Tuning an antibody Fv against a polyketide cyclase/dehydrase

The starting design is an antibody Fv that sits across strands, loops and a helical stretch of a polyketide cyclase/dehydrase from Actinomycetes. All structures and binding effects here come from prediction, not measurement.

Target: MWQHEYTAETAAAPHAVWAVLSDLDHWTDWDTSMEAVALDGPFEVGGTVTMTPIGQEPIVSVITRIEPGRAYADRTGFGGAVLDFSHTLTALPNGGTRVVHRLEITGPDVDRLGPELGPMITEDFPEAMAALLARAERVA

Starting design: VH: QVQLVQSGAEVKKPGASVKVSCKASGYTFTHFFIHWVRQAPGQGLEWMGRISGGNGVAKYAPRLQDRVTMTRDTSTSTVYMELSSLRSEDTAVYYCARFQVNEENYWGQGTTVTVSS VL: DVVMTQSPLSLPVTLGQPASISCKSSQSLRRRGWPDSLNWFQQRPGQSPRRLIYWALIRDSGVPDRFSGSGSGTDFTLKISRVEAEDVGVYYCMQTYQLPYTFGQGTRLEIK

Here is the predicted structure of the unmutated complex.
């Protein structure tokens, strides 16, 4: 397994962070690596999301976790690699939130592809996180 | 299985237009782009443009933008490429393709267009 | 436009020997948050092209593991660890980083 995570904290409450994170139709408002994100049906585990990275072909992902105010996760595959993305939210004593953005890469070719793909894909985690939290602070 | 099936060969005179069809099956047509790529005899590949199956928005290579039009019909899952004001250098095999990042890339069988007087 | 330059343009190889094809882009294909948008295609004689590698590194389904991609930024390589007779054809790199998408000139691989 190859993995990477980035952690940040915000004064915004978990429900405010969740409101931004779970609004997939506005995902591109804070994740500027995407030119489009579209929920292909009901918002549920096993549902699909069509994501279009800037200047690239559309990718279809499967939602793997929905825990309101606590976690959202999805999965996609690329050849011999499986990419599991998650955002997890933990309430802080002062009413704020700790958010962890995590990528796990598994699959038959992970020893080769993880070190090559992982750093590229996770390079924007800090910028996307900052934008996510800034929006949560305005929505609250 | 995903298939892209193109219309048959065409012979045209200079100044005419040609319209090539590409019928898609085996996937959700409206989720993806279809691209057109051509190859002149003995030459390499040239990207001509793409069209969204969903909203029908097309983007063209600047060298062809004034002569190429791409359209789609969601009811038949078919894409069309029309090239106008044909010249002898437009003689080529024309391919439609679905480029997919996380699944196999699929190509049509090709349509030979011959432009001769 | 992003210019894609391949070398060599002609590559005679003995069966069972390795082959290596270089592709250089006129600008970086790196976009933050995504792998490099570089693809490798194979066109066997008389056939439609097929993709071998995408995102510089990832083999397509059904592509033999003797094919591998490497490189980043502006410099990319396709390698065949052991050339087989069925590998005869023309190989193209293609950038899908920005419109218009562009191909390299092609590298003709032949068995000598």

Numbering is sequential along each chain, rather than by an antibody scheme. Binder residues are marked VH or VL, and unmarked residues belong to the target.

VH gathers around the target's E57, P58 and V60, while VL reaches the helical residues L113, L117 and M120. The chains meet at F78, which touches VH V101, VH N102, VL Y54, VL W55 and VL I58. This design is the first running best.

Trial 1. Problem: VH F99 rests against E57, and VL I58 against F78, L113 and L117. How does binding shift, if at all, with VH F99D + VL I58W?

Solution: Predicted binding shifts sharply downward. The model cannot place the binder reliably, so there are no new contacts to read. Aspartate may repel E57, and tryptophan may crowd a site that fits isoleucine.

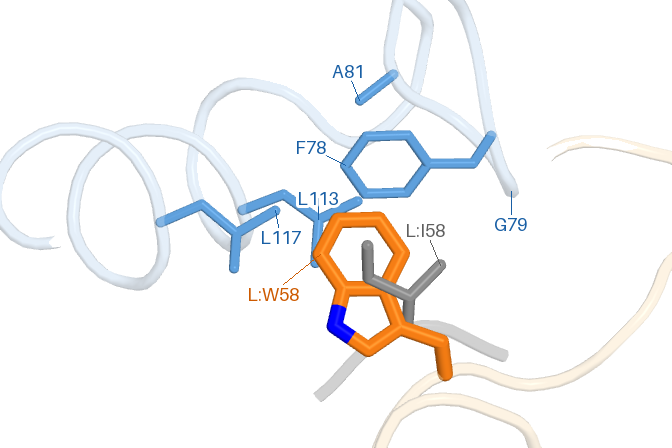
VL I58W is shown near F78, L113 and L117, with the old side chain gray, the new one orange and target residues blue. Dashes in these pictures mark polar contacts in a single prediction; the discussion ignores those that don't recur across predictions.

Trial 2. Problem: VL R30 grazes M120 and E123, and VL R31 leans on I54. Is VL R30N + VL R31W favourable?

Solution: It is predicted to be neutral, so the start stays. The tryptophan keeps the I54 contact, the asparagine finds no steady partner, and VL R32 loses its salt bridge and hydrogen bond to E123. Those links seem dispensable, perhaps because water competes well for such polar groups.

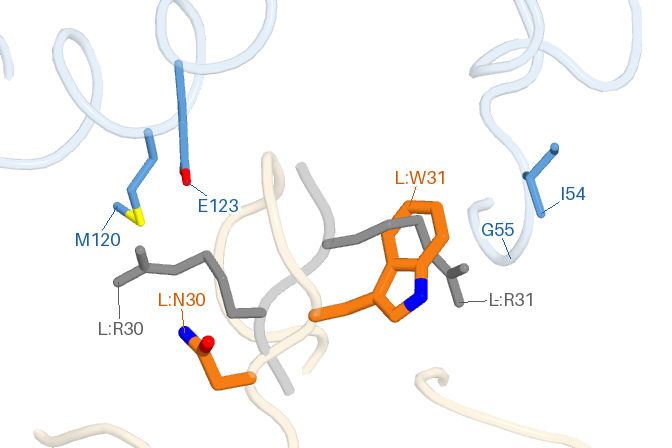
VL R30N + VL R31W is shown with I54, G55, M120 and E123.

Trial 3. Problem: VL Y97 only brushes G55. Would the Fv bind better or worse after VL Y97F?

Solution: Neither, as predicted binding is similar, and the substitution is not kept. Phenylalanine brushes G55 just as lightly, suggesting that the tyrosine hydroxyl adds little.

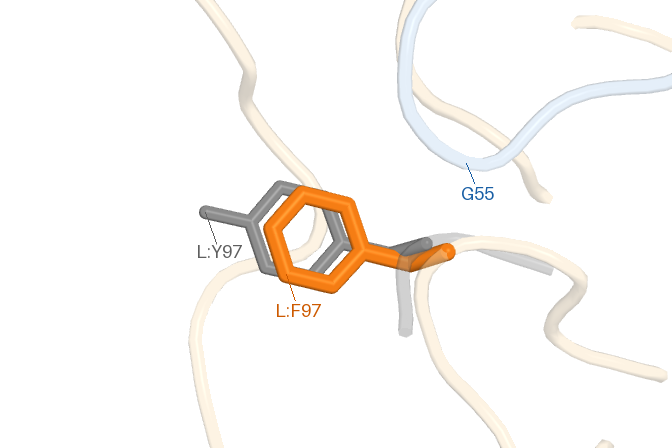
VL Y97F is shown beside G55.

Trial 4. Problem: VH H31 contacts D40, VL R31 contacts I54, and VL L57 touches E116 while its backbone hydrogen-bonds to R112. After VH H31K + VL R31V + VL L57P, how well does the Fv bind?

Solution: Less well than the running best, by prediction. Proline keeps the old contacts and adds L113 and L117, but lysine hardly reaches D40 and valine lets go of I54. Those losses may outweigh the gain, or proline may strain its loop.

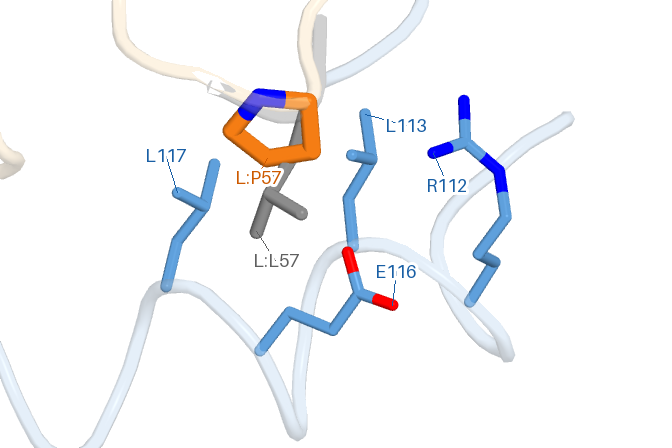
VL L57P is shown with R112, L113, E116 and L117.

Trial 5. Problem: VH F33 lies against P58, VL R30 skims M120 and E123, and VL Y97 skims G55. Does VH F33V + VL R30Y + VL Y97F damage the interface?

Solution: Yes, modelled binding suffers. Valine still meets P58 and the new tyrosine hydrogen-bonds to E123, but VH F99 leaves E57 and VL R32 loses its E123 salt bridge. Since VL Y97F is neutral alone, suspicion falls on the other substitutions.

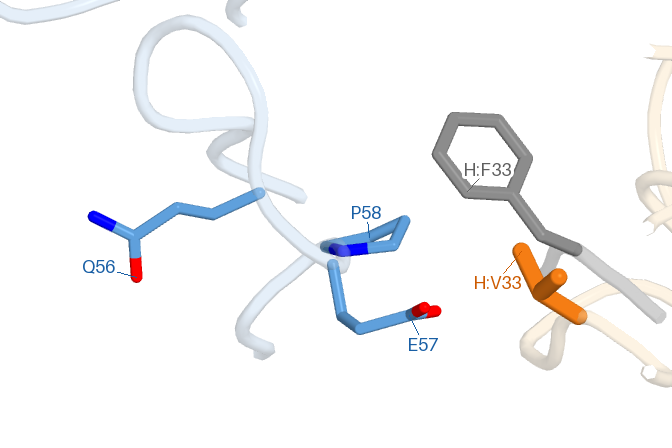
VH F33V is shown with Q56, E57 and P58.

Trial 6. Problem: VH F32 presses on V60, while VL W34 covers S33, M34, P53 and I59 and hydrogen-bonds to the S33 backbone. How does binding shift with VH F32Y + VL W34I?

Solution: It hardly shifts in the prediction, and the start remains the running best. Tyrosine only grazes V60, while isoleucine settles against S33, P53, I54 and Q56. A large ring at VL position 34 appears unnecessary.

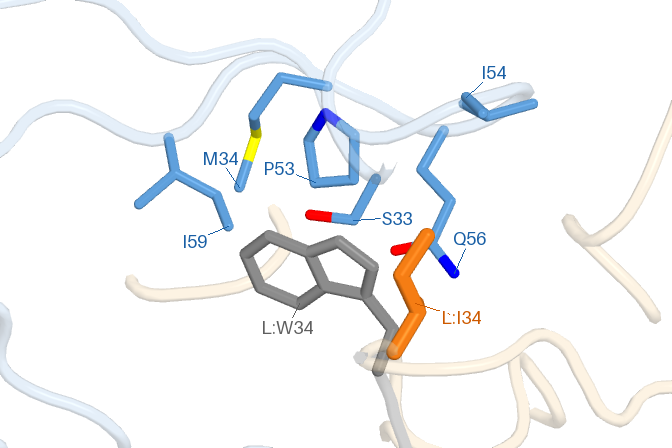
VL W34I is shown with S33, M34, P53, I54, Q56 and I59.

Trial 7. Problem: VL L57 touches E116, and its backbone hydrogen-bonds to R112. Is VL L57F a favourable change?

Solution: Yes, it is predicted to be favourable, and this becomes the running best. Phenylalanine gives up the R112 bond but spreads over L113, E116 and L117, plausibly shielding more of this greasy helical surface from water. Proline reaches the same residues in trial 4, so touching them does not by itself guarantee a better design. Later trials start from this variant, whose contacts also differ elsewhere.

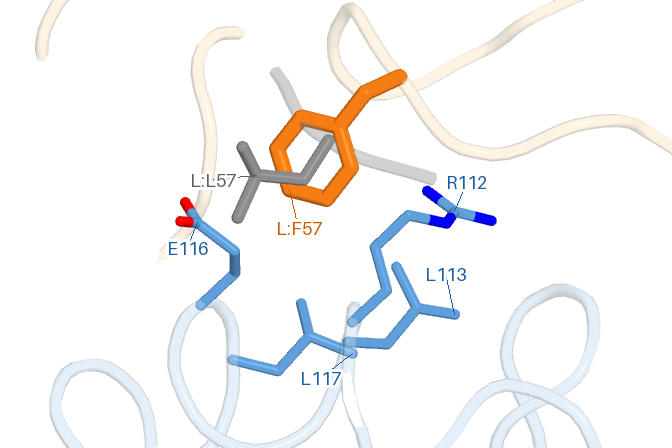
VL L57F is shown with R112, L113, E116 and L117.

Trial 8. Problem: VH T28 brushes D40. VH N102 nestles against I59 and F78 and hydrogen-bonds to T76 and the V60 backbone. Is binding better or worse after VH T28V + VH N102I?

Solution: Far worse, as computed. Valine has no steady contact, and isoleucine touches I59, T76, G77 and F78 without the hydrogen bonds. VH H31 and VH F32 also slip off T50. The asparagine's amide may hold this side of the interface in register.

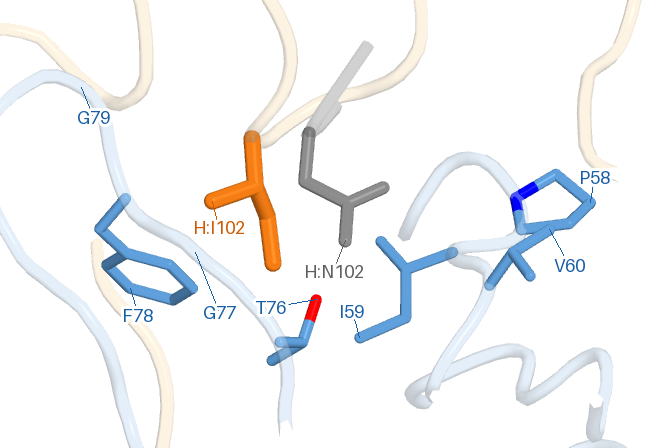
VH N102I is shown with I59, V60, T76, G77 and F78.

Trial 9. Problem: VH Q100 lightly touches E57, P58 and V60, and VL W34 now sits against P53, Q56, I59 and I121. After VH Q100F + VL W34S, how well does the Fv bind?

Solution: It is expected to bind about as well as before, so neither substitution is kept. Phenylalanine rests on P58 and V60, and serine hydrogen-bonds to Q56. These gains may offset the missing tryptophan, or there may be little to offset.

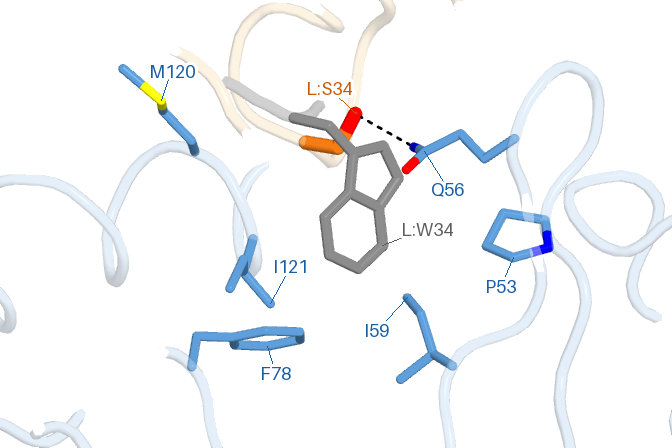
VL W34S is shown with P53, Q56, I59 and I121.

Trial 10. Problem: VH Q100 makes only glancing contacts, while VH N102 bonds to T76 and the V60 backbone. Does VH Q100Y + VH N102M harm the interface?

Solution: Yes, predicted binding suffers. Methionine touches I59, G77 and F78 but loses the asparagine's bonds. Tyrosine takes over a hydrogen bond to the V60 backbone, which might be why the drop is smaller than in trial 8.

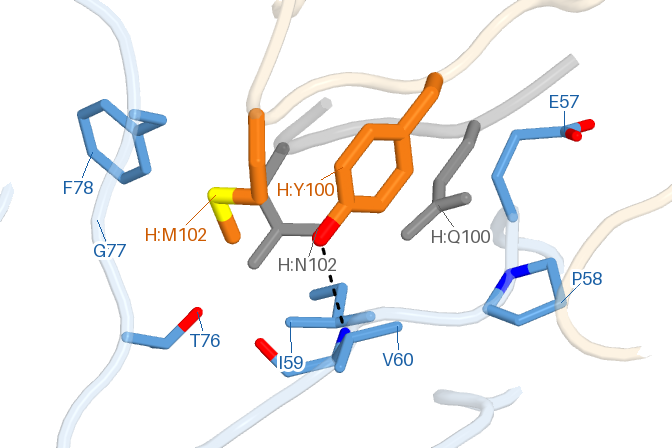
VH Q100Y + VH N102M is shown with I59, V60, T76, G77 and F78.

Trial 11. Problem: VH V101 is tucked against E57, I59 and F78, and VL I58 against F78 and L113. Which way, if any, does binding move with VH V101D + VL I58T?

Solution: Steeply downward in the prediction, with no trustworthy bound structure. As in trial 1, an acid lands beside E57 while VL I58 changes, so charge repulsion and disrupted hydrophobic packing are both plausible and cannot be separated.

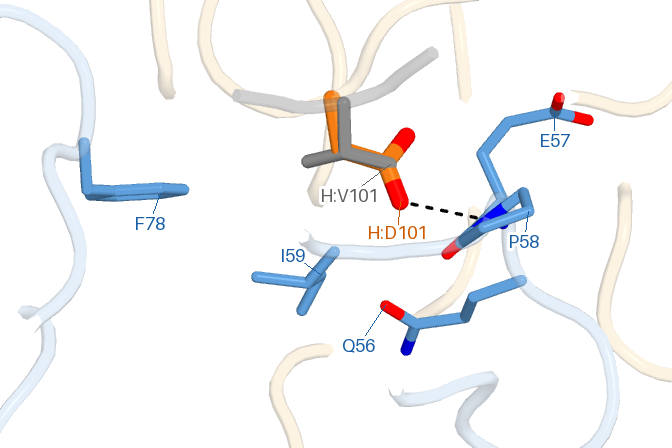
VH V101D is shown with E57, I59 and F78.

Trial 12. Problem: VH H31 contacts A38, D40 and T50, with a hydrogen bond to D40, and VL P35 lies on L117 and M120. Is VH H31I + VL P35L favourable?

Solution: No, it is computed to be unfavourable. Isoleucine retains only T50, while leucine keeps the proline's partners. Losing the polar link to D40 is a likely cost, though the proline's rigidity may matter too.

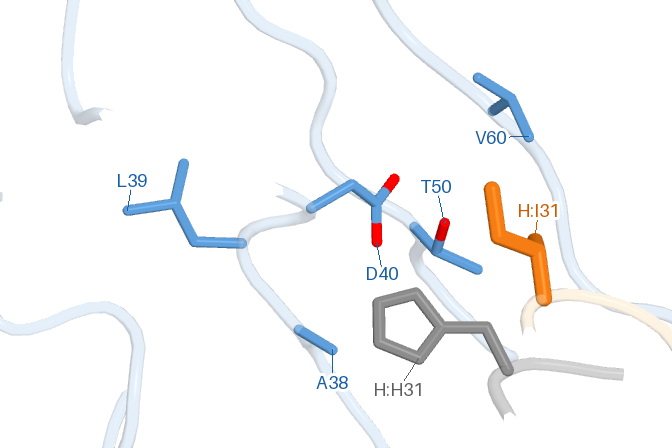
VH H31I is shown with A38, D40 and T50.

Trial 13. Problem: VH N102 links T76 and the V60 backbone, and VL P35 meets L117 and M120. Would binding be better or worse after VH N102S + VL P35A?

Solution: Much worse, according to the prediction. Serine keeps only F78, and alanine just skims Q56 and M120. Serine is polar but probably too short to reach the asparagine's partners, and the thinner packing by alanine may add to the loss.

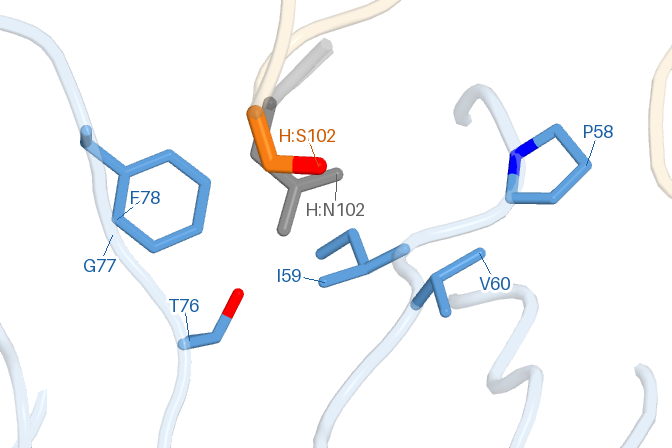
VH N102S is shown with I59, V60, T76 and F78.

Trial 14. Problem: VL R31 hydrogen-bonds to the G55 backbone, VL G33 grazes M120, I121 and E123, and VL W34 contacts P53, Q56, I59 and I121. After VL R31K + VL G33N + VL W34I, how well does the Fv bind?

Solution: It is predicted to bind better, and all three join VL L57F in the running best. Lysine keeps the G55 bond, asparagine reaches D124, and isoleucine rests on Q56. VH R50 gains a salt bridge to E57, while VL W55 loses its bond to Q56. The added contacts with target acids may help, but no substitution can be credited alone.

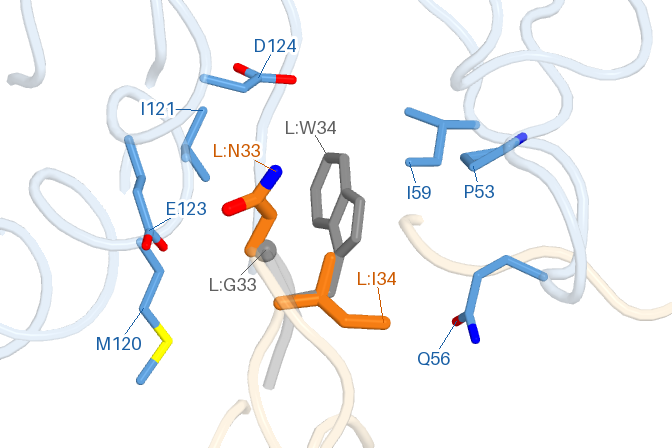
VL G33N + VL W34I is shown with P53, Q56, M120 and D124.

Trial 15. Problem: VH N105 has no lasting target contact, and VL I34 touches Q56. Does VH N105P + VL I34A damage the interface?

Solution: No, predicted binding benefits, and both are kept. Proline makes no steady contact and alanine merely brushes M120, so their own contacts do not explain the gain. Elsewhere, VL K31 and the VL T96 backbone gain hydrogen bonds to Q56, and VL N33 gains one to D124. Alanine may let its neighbours approach, or proline may stiffen its loop.

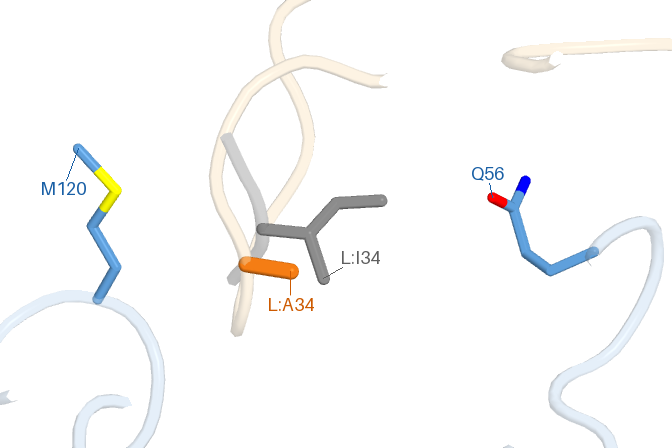
VL I34A is shown with Q56 and M120.

The overall best is the trial 15 design, predicted to bind far better than the start. Relative to the start, it carries VH N105P + VL R31K + VL G33N + VL W34A + VL L57F.

Final design: VH: QVQLVQSGAEVKKPGASVKVSCKASGYTFTHFFIHWVRQAPGQGLEWMGRISGGNGVAKYAPRLQDRVTMTRDTSTSTVYMELSSLRSEDTAVYYCARFQVNEEPYWGQGTTVTVSS VL: DVVMTQSPLSLPVTLGQPASISCKSSQSLRKRNAPDSLNWFQQRPGQSPRRLIYWAFIRDSGVPDRFSGSGSGTDFTLKISRVEAEDVGVYYCMQTYQLPYTFGQGTRLEIK

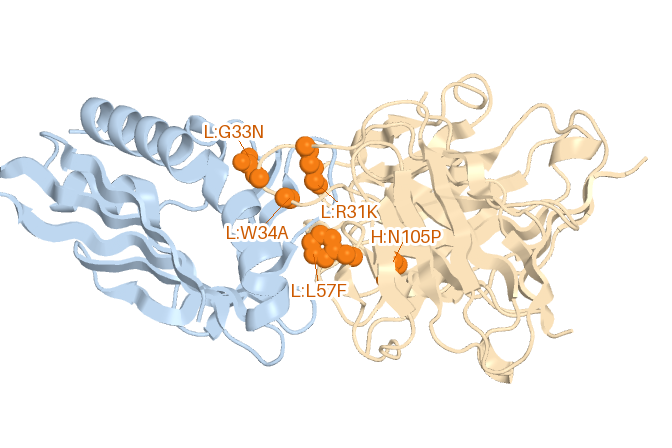
The final complex is shown with the target pale blue, the binder pale orange and the side chains that differ from the start as orange spheres.

Against this target, the predictions favor hydrophobic cover for F78, L113, L117 and M120, supplied by VH V101, VL P35, VL Y54, VL W55, VL F57 and VL I58. The aromatic ring at VL position 57 is the only gain traced to a single substitution.

Around that core, they favor polar groups with the right reach: asparagine at VH position 102 for T76 and the V60 backbone, histidine at VH position 31 beside D40, lysine at VL position 31 for Q56, and asparagine at VL position 33 for D124. VH H35 and VH R50 partner E57. VL position 34 can be small, and the best design pairs alanine there with proline at VH position 105.

The warnings all come from combined substitutions, so they are less certain. The predictions argue against acids facing E57 at VH positions 99 and 101, bulkier or polar replacements for VL I58, and giving up VL P35 or, most consistently, VH N102.